Scientist: The target is a bacterial VOC domain-containing protein: MSDTTTAATAITGVDATFYLVQDFRRAKAYWCDVMGLTPTLEGDQSVEFTLNDGATFGLYHMSDDSFHASGGVMFTVADVREAVTMYRDRGARIDEEVLDTPFCLMAFGEDTEGNTFILHQRK

The starting binder is a nanobody, numbered sequentially: QVQLVESGGGLVRTGGSLRLSCAASGSLTGSVIYKWYRQAPGLQREWIATIASKLGIFYASSVEGRFTGSRENEETVYLYLNNLEPEDTAVYYCEVYVFSPDRSYWGQGTQVTVSS

Co-folded model of the target and the binder:
């Protein structure tokens, strides 16, 4: 059993998804005021949001040298079409066109840092 | 100011293949999304593919498995059309959506004609 993953070494979960941000104040304002998230843990250059399903989403400024805009976060919303309208009315950077695929509805957005995301509704 | 030019259309037999190109000129800054549409005579424009850079590539069910999108760089994307059928006959359009300033740009289209 020495080669076998143990309880102490096993990956047992995902503690957070996150974006790196270049301008922390700007990014936090976007995700809080435009996207409507409420901080659950705050630092000088970091913020985490615990979403309704218990998942943690975070924004971190580590250093100017470490910044790289990324993508890949797919946020669940109950009604993508209504969400797109509502968030765009608040100033969100979201393409108004909702993609209707066989498996889902989705819309594409970005934050102030160039990080891209999906609003997603399973069919 | 951004201008898009589609190319690569033409006449092809059933079962054939084509590669469409969409090239943007001008300054594209920040994140963008490229989209492919087609419009057959007398029909509404149909979304067929979206190339969302960091987020992936998505297809309409009517073309999934036969068409493949790709991105060469920030200014150029392709659409590979395989196993073409006569119902794929249409003018194919490229759009680029720019998040800031929340604007789309369209090409003039390229004709694809699939013969029996």
């Amino acid at each position: 059993m020495s080669d076998t993953t143990t309880a102490a070494t096993a990956i047992t979960g995902v503690d957070a998804t996150f974006y790196l941000v270049q301008d922390f104040r700007r990014a936090k304002a976007y995700w809080c005021d435009v996207m409507g998230l409420t901080p659950t843990l705050e630092g000088d250059q970091s913020v985490e949001f615990t979403l309704n399903d218990g998942a943690t989403f975070g924004l971190y400024h580590m250093s100017d040298d470490s910044f790289h805009a990324s993508g890949g976060v797919m946020f669940t919303v109950a009604d993508v079409r209504e969400a797109v309208t509502m968030y765009r009315d608040r100033g969100a950077r979201i393409d108004e066109e909702v993609l209707d695929t066989p498996f889902c509805l989705m819309a594409f957005g970005e934050d102030t840092e160039g990080n891209t995301f999906i609003l997603h509704q399973r069919k | 100011q951004v201008q898009l030019v589609e190319s690569g259309g033409g006449l092809v037999r059933t079962g054939g293949s084509l590669r469409l190109s969409c090239a943007a000129s001008g300054s594209l800054t920040g994140s963008v999304i490229y989209k492919w549409y087609r419009q057959a005579p007398g029909l509404q424009r149909e979304w067929i593919a979206t190339i969302a850079s960091k987020l992936g590539i998505f297809y309409a069910s009517s073309v999934e498995g036969r068409f493949t999108g790709s991105r060469e760089n920030e200014e150029t994307v392709y659409l590979y059309l395989n196993n073409l059928e006569p119902e794929d006959t249409a003018v194919y359009y490229c759009e680029v959506y720019v998040f800031s300033p929340d604007r789309s740009y369209w090409g003039q289209g390229t004709q694809v004609t699939v013969s029996s």

How does it sit?

Colleague: Its Ile33, Thr50, Ala52, Leu55, Phe58 and Phe99 surround Phe108, on a target strand. Its Lys35 forms salt bridges with target Asp95 and Glu97, and its Asp102 with target Arg88. These structures and all effects on binding are computed estimates, not measurements.

Scientist: Do I33L and F58Y together compromise predicted recognition of the target?

Colleague: Yes, severely, and no reliable pose emerges. Both original residues touch target Phe108, and Phe58 also meets Leu99 and Met106. Different branching or an added hydroxyl may fit poorly, but the effects can't be separated.

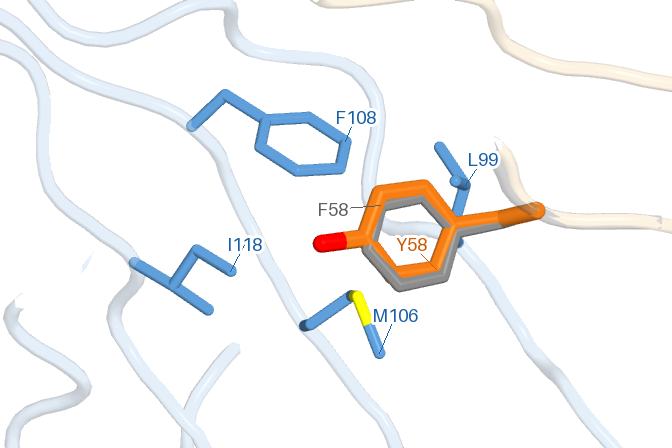
F58Y overlaid on the earlier pose near Leu99, Met106 and Phe108, with the old side chain gray, the new orange and target residues blue. The close-ups each come from a single predicted structure, whose polar contacts are dashed; only those that persist from model to model count as bonds in the text.

Scientist: I'd welcome your opinion on whether F99H pushes predicted affinity up or down.

Colleague: Far down, with no trustworthy pose. In CDR3, Phe99 lies against target Arg93, Ile94 and Phe108 through Glu110. Histidine is smaller and more polar, probably a poor substitute for that hydrophobic ring.

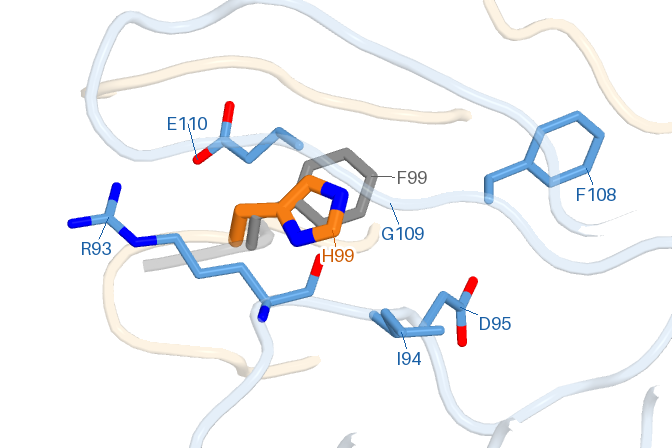
F99H overlaid on the earlier pose near Arg93, Ile94 and Phe108.

Scientist: Will the target be bound less tightly after F99W?

Colleague: Yes, less tightly in the prediction. Tryptophan leaves phenylalanine's site for target Leu99, Thr101 and Pro102, and the binder's Ser31 loses its hydrogen bonds. The original site seems unable to take a larger ring.

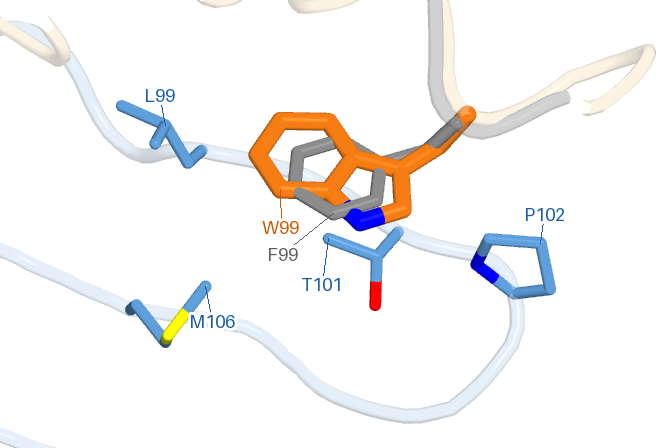
F99W near Leu99, Thr101 and Pro102, with the old binder overlaid on the new pose.

Scientist: Does K54G compromise recognition?

Colleague: No, predicted recognition improves, making this the template, the best design so far. In CDR2, Lys54 rests on target Ala69 and Ser70, whereas glycine only grazes Gly71, Gly72 and Thr116. Shedding a long side chain may let the loop settle more comfortably.

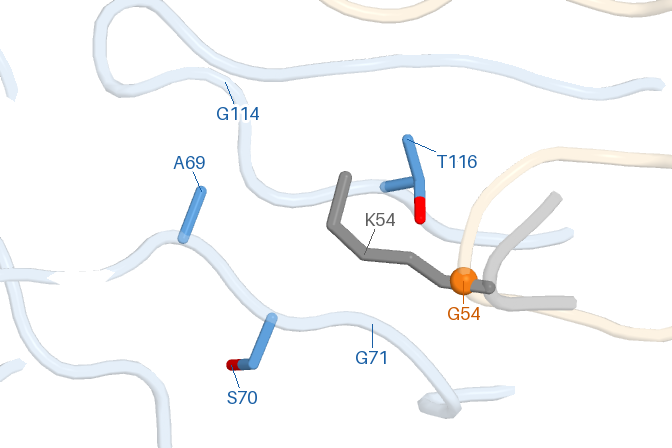
K54G near Ala69, Ser70, Gly71 and Thr116.

Scientist: Which way do I33V and T50S push affinity?

Colleague: Up, by prediction, and both enter the template. Val33 keeps isoleucine's contact with target Phe108, while Ser50 only brushes Leu99 and Phe108, where threonine packed. Target Glu97 loses its salt bridge with the binder's Lys35, but also an unfavorable neighbor, the binder's Glu95. Either less crowding or less repulsion could help.

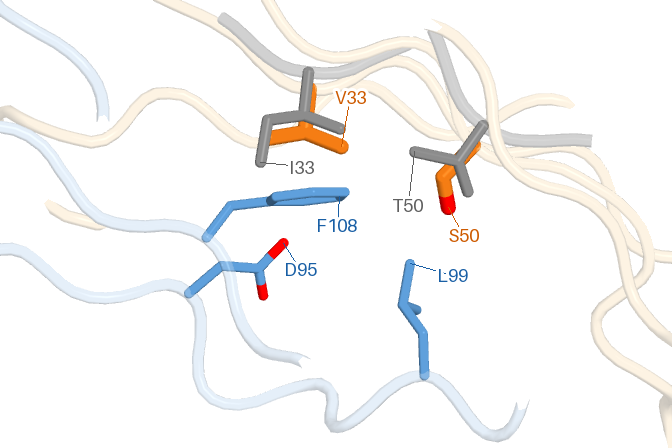
I33V and T50S near Asp95, Leu99 and Phe108.

Scientist: Is the target held less tightly after L55F?

Colleague: No, about equally in the model, so the template stays. Like leucine, phenylalanine covers target Phe108 and Thr116 through Ile118, while trading Gly71 for Gly72. The binder's Phe58 gains target Met74 and Ile118. This patch apparently accepts either hydrophobic side chain.

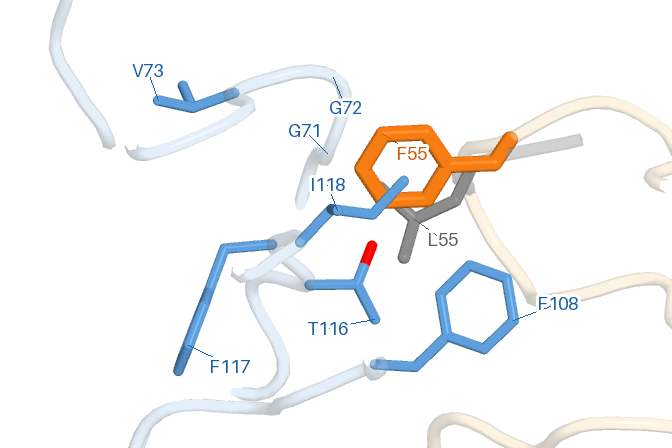
L55F near Gly72, Phe108, Phe117 and Ile118.

Scientist: Does combining S31P with L55F compromise recognition?

Colleague: No, predicted recognition is essentially unaffected, and neither is kept. In CDR1, proline replaces serine's hydrogen bond to the backbone of target Gly114 with packing against Glu110, Gly114 and Thr116, possibly an even trade. Phe55 also reaches target Val73.

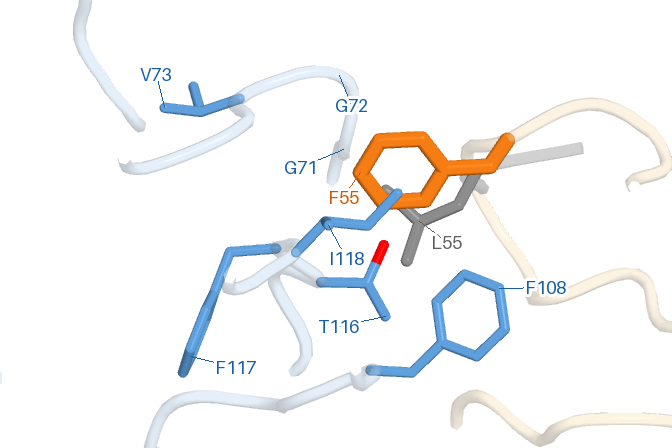
L55F near Val73, Phe108 and Ile118.

Scientist: What is your view of S50T, A52P and I57V: affinity up or down?

Colleague: Down, in the prediction. Thr50 regains packing on target Leu99 and Phe108, Pro52 touches Phe108 as alanine does, and position 57 has no consistent contact either way. However, the binder's Leu55 loses target Phe117, and its Glu95 approaches target Glu97 again. Crowding is plausible, but no single substitution is implicated.

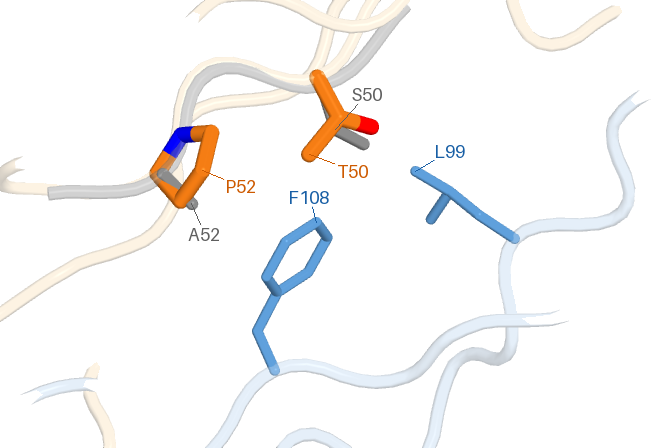
S50T and A52P near Leu99 and Phe108.

Scientist: Will binding be looser after F58T?

Colleague: Yes, it is expected to loosen. Threonine touches target Leu99, Thr101 and Met106, but gives up the ring's contact with Phe108, and the binder's Leu55 loses target Phe117. A small polar residue probably leaves this hydrophobic surface poorly covered.

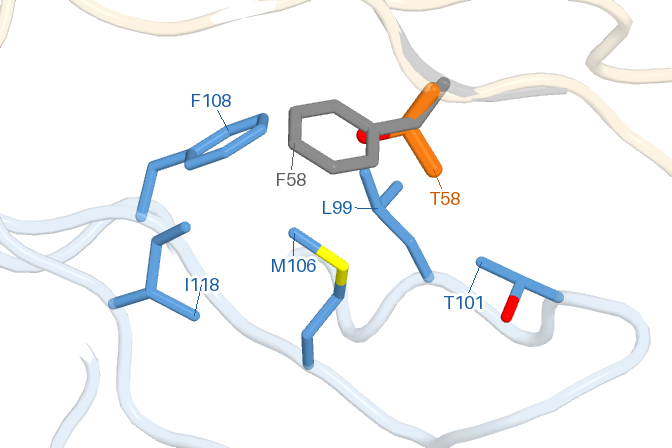
F58T near Leu99, Thr101, Met106 and Phe108.

Scientist: Do A52D and Y59W compromise recognition?

Colleague: Yes, predicted recognition suffers badly. Position 59 only skims target Thr101 and Pro102 with either ring. Asp52 puts a charge against target Phe108 in place of a methyl group, and the binder's Ser53 loses its backbone hydrogen bond to target Thr116. I suspect the charge, though it isn't isolated.

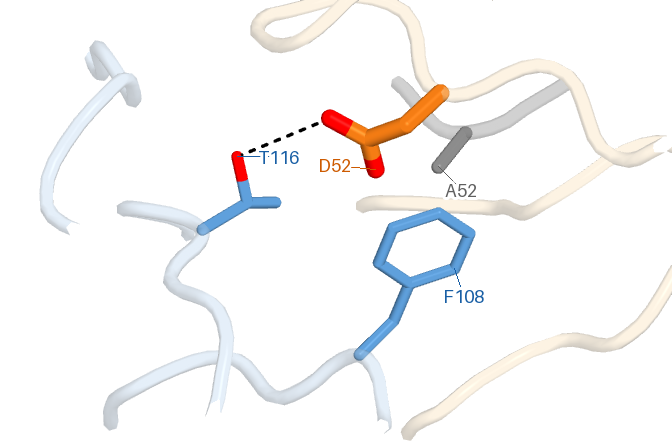
A52D near Phe108 and Thr116.

Scientist: Do S53T, Y59A and Y97A raise or lower affinity?

Colleague: They lower predicted affinity sharply, leaving the pose uncertain. In the template, Ser53 bonds to target Thr116, Tyr59 is peripheral, and Tyr97 lies against target Asp95. Losing that last ring could matter, as could either other change.

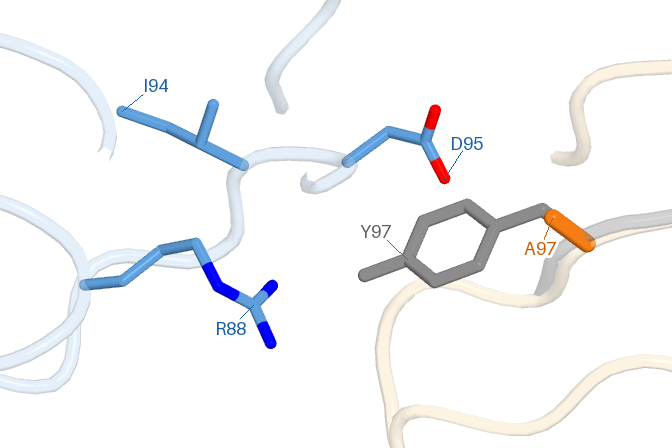
Y97A near Arg88, Ile94 and Asp95.

Scientist: Is the target bound less tightly with L55G and F58S?

Colleague: Yes, far less in the model, which finds no dependable pose. Leu55 and Phe58 together cover target Met106, Phe108 and Thr116 through Ile118. Glycine and serine presumably remove too much hydrophobic contact.

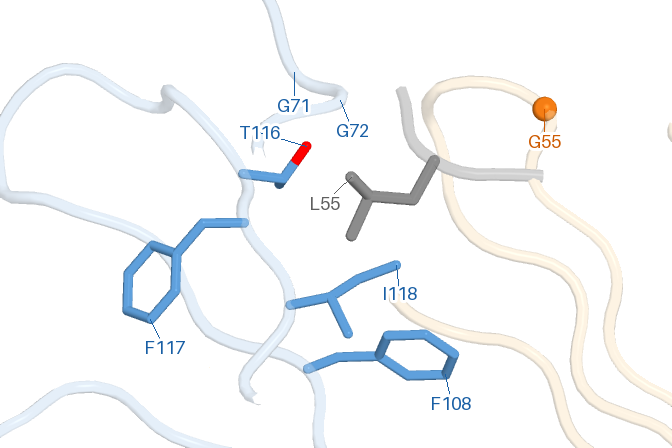
L55G overlaid on the earlier pose near Phe108, Phe117 and Ile118.

Scientist: Does Y97L compromise recognition?

Colleague: Yes, heavily, by prediction, and the pose becomes unreliable. This variant isolates the tyrosine resting on target Asp95. Leucine lacks its flat ring and hydroxyl, so hydrophobicity alone seems insufficient beside this charged residue.

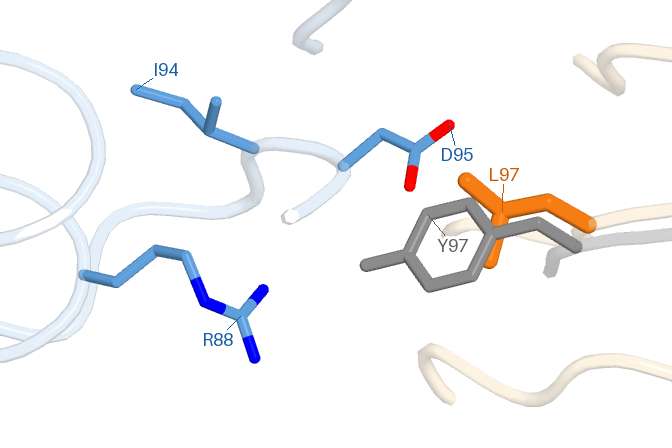
Y97L near Arg88, Ile94 and Asp95.

Scientist: How do you read A52P, L55F and P101E: up or down?

Colleague: Predicted affinity falls steeply, with no convincing pose. Ala52 and Leu55 both contact target Phe108, while Pro101 has no lasting contact. Since L55F alone is tolerated, a stiffer CDR2, an altered CDR3 or the combination may be responsible.

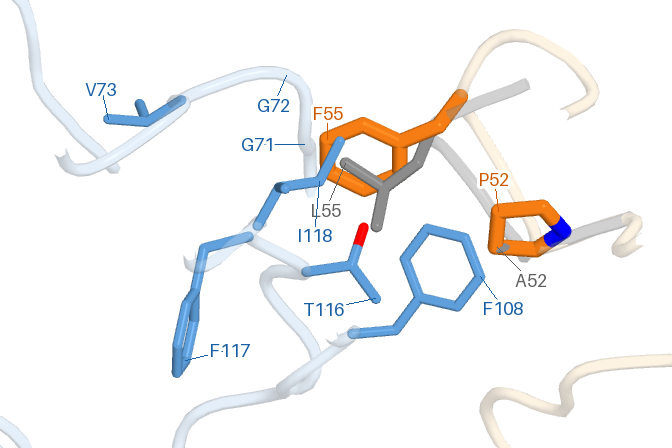
L55F and A52P overlaid on the earlier pose near Phe108, Thr116 and Ile118.

Scientist: Will S53Y weaken the hold on the target?

Colleague: Yes, the computed hold weakens. Ser53 hydrogen-bonds through its backbone to target Thr116, which Tyr53 scarcely reaches. The bulky ring may disturb the loop without offering anything in return.

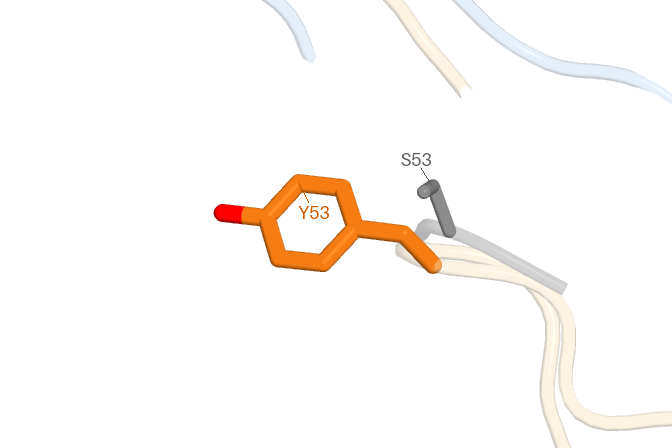
S53Y, with no target residue close enough to be drawn.

Scientist: Do F58S and S100K compromise recognition?

Colleague: Yes, predicted recognition declines. Serine makes only glancing contact with target Met106 and Phe108, where phenylalanine packs. Lys100 brings a positive charge near target Arg93, which Ser100 hardly touches. Lost packing and repulsion could both contribute.

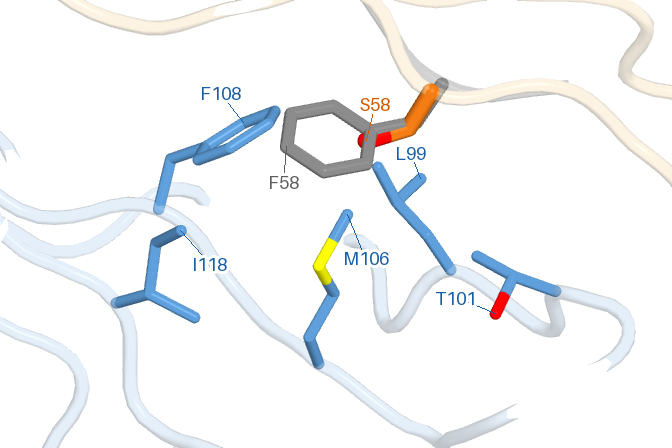
F58S near Thr101, Met106 and Phe108.

Scientist: Your opinion on K35G, S53N and L55F: affinity up or down?

Colleague: Up, in the prediction, and all three join the template. Gly35 gives up lysine's salt bridge to target Asp95, Asn53 keeps the backbone bond to Thr116, and Phe55 trades Gly71 for Gly72 and Val73. The binder's Gly54 gains a backbone-to-backbone hydrogen bond with target Gly72, and its Trp47 gains target Asp100 and Thr101. L55F alone is neutral, so the gain presumably needs at least one of the others.

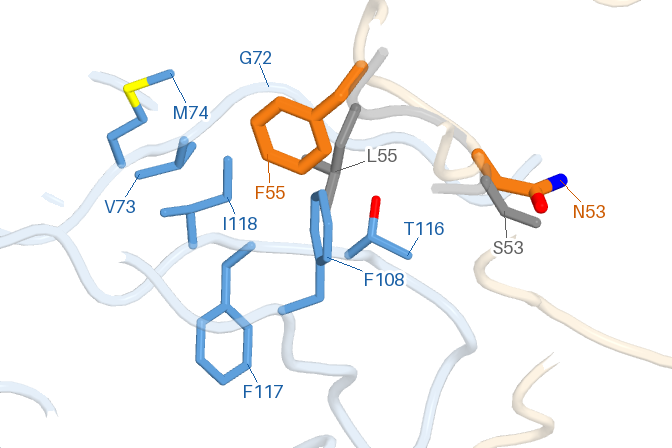
L55F and S53N near Gly72, Val73, Phe108 and Thr116.

Scientist: Which design is best overall?

Colleague: That one, carrying I33V, K35G, T50S, S53N, K54G and L55F. It has a confidently modelled interface and is predicted to bind far better than the start: QVQLVESGGGLVRTGGSLRLSCAASGSLTGSVVYGWYRQAPGLQREWIASIANGFGIFYASSVEGRFTGSRENEETVYLYLNNLEPEDTAVYYCEVYVFSPDRSYWGQGTQVTVSS

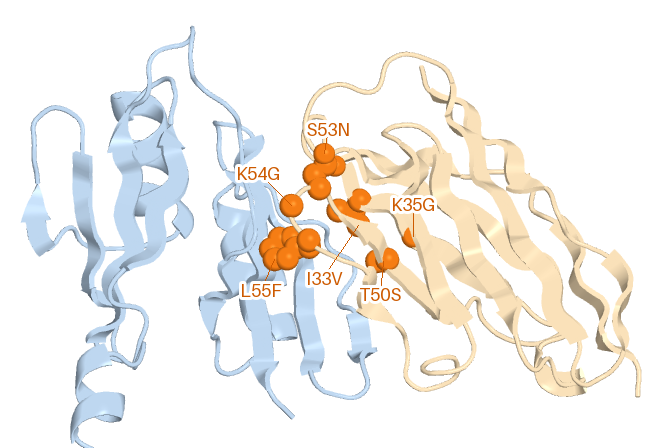
The final complex, with the target pale blue, the binder pale orange and side chains that differ from the start as orange spheres.

Scientist: What does this target want from a binder?

Colleague: The predictions favor hydrophobic cover around its Phe108: phenylalanine at binder positions 58 and 99, leucine or phenylalanine at 55, and compact residues at 33, 50 and 52. They also favor the binder's Tyr97 against target Asp95, glycine at 54, and serine or asparagine at 53, where the backbone bonds to target Thr116. The binder's Asp102 keeps its salt bridge to target Arg88, while Lys35 appears dispensable.

They disfavor shrinking Phe58, replacing Phe99 or Tyr97, and a bulky ring at 53. More tentatively, since these come only in combinations, avoid proline or aspartate at 52 and a positive charge near target Arg93.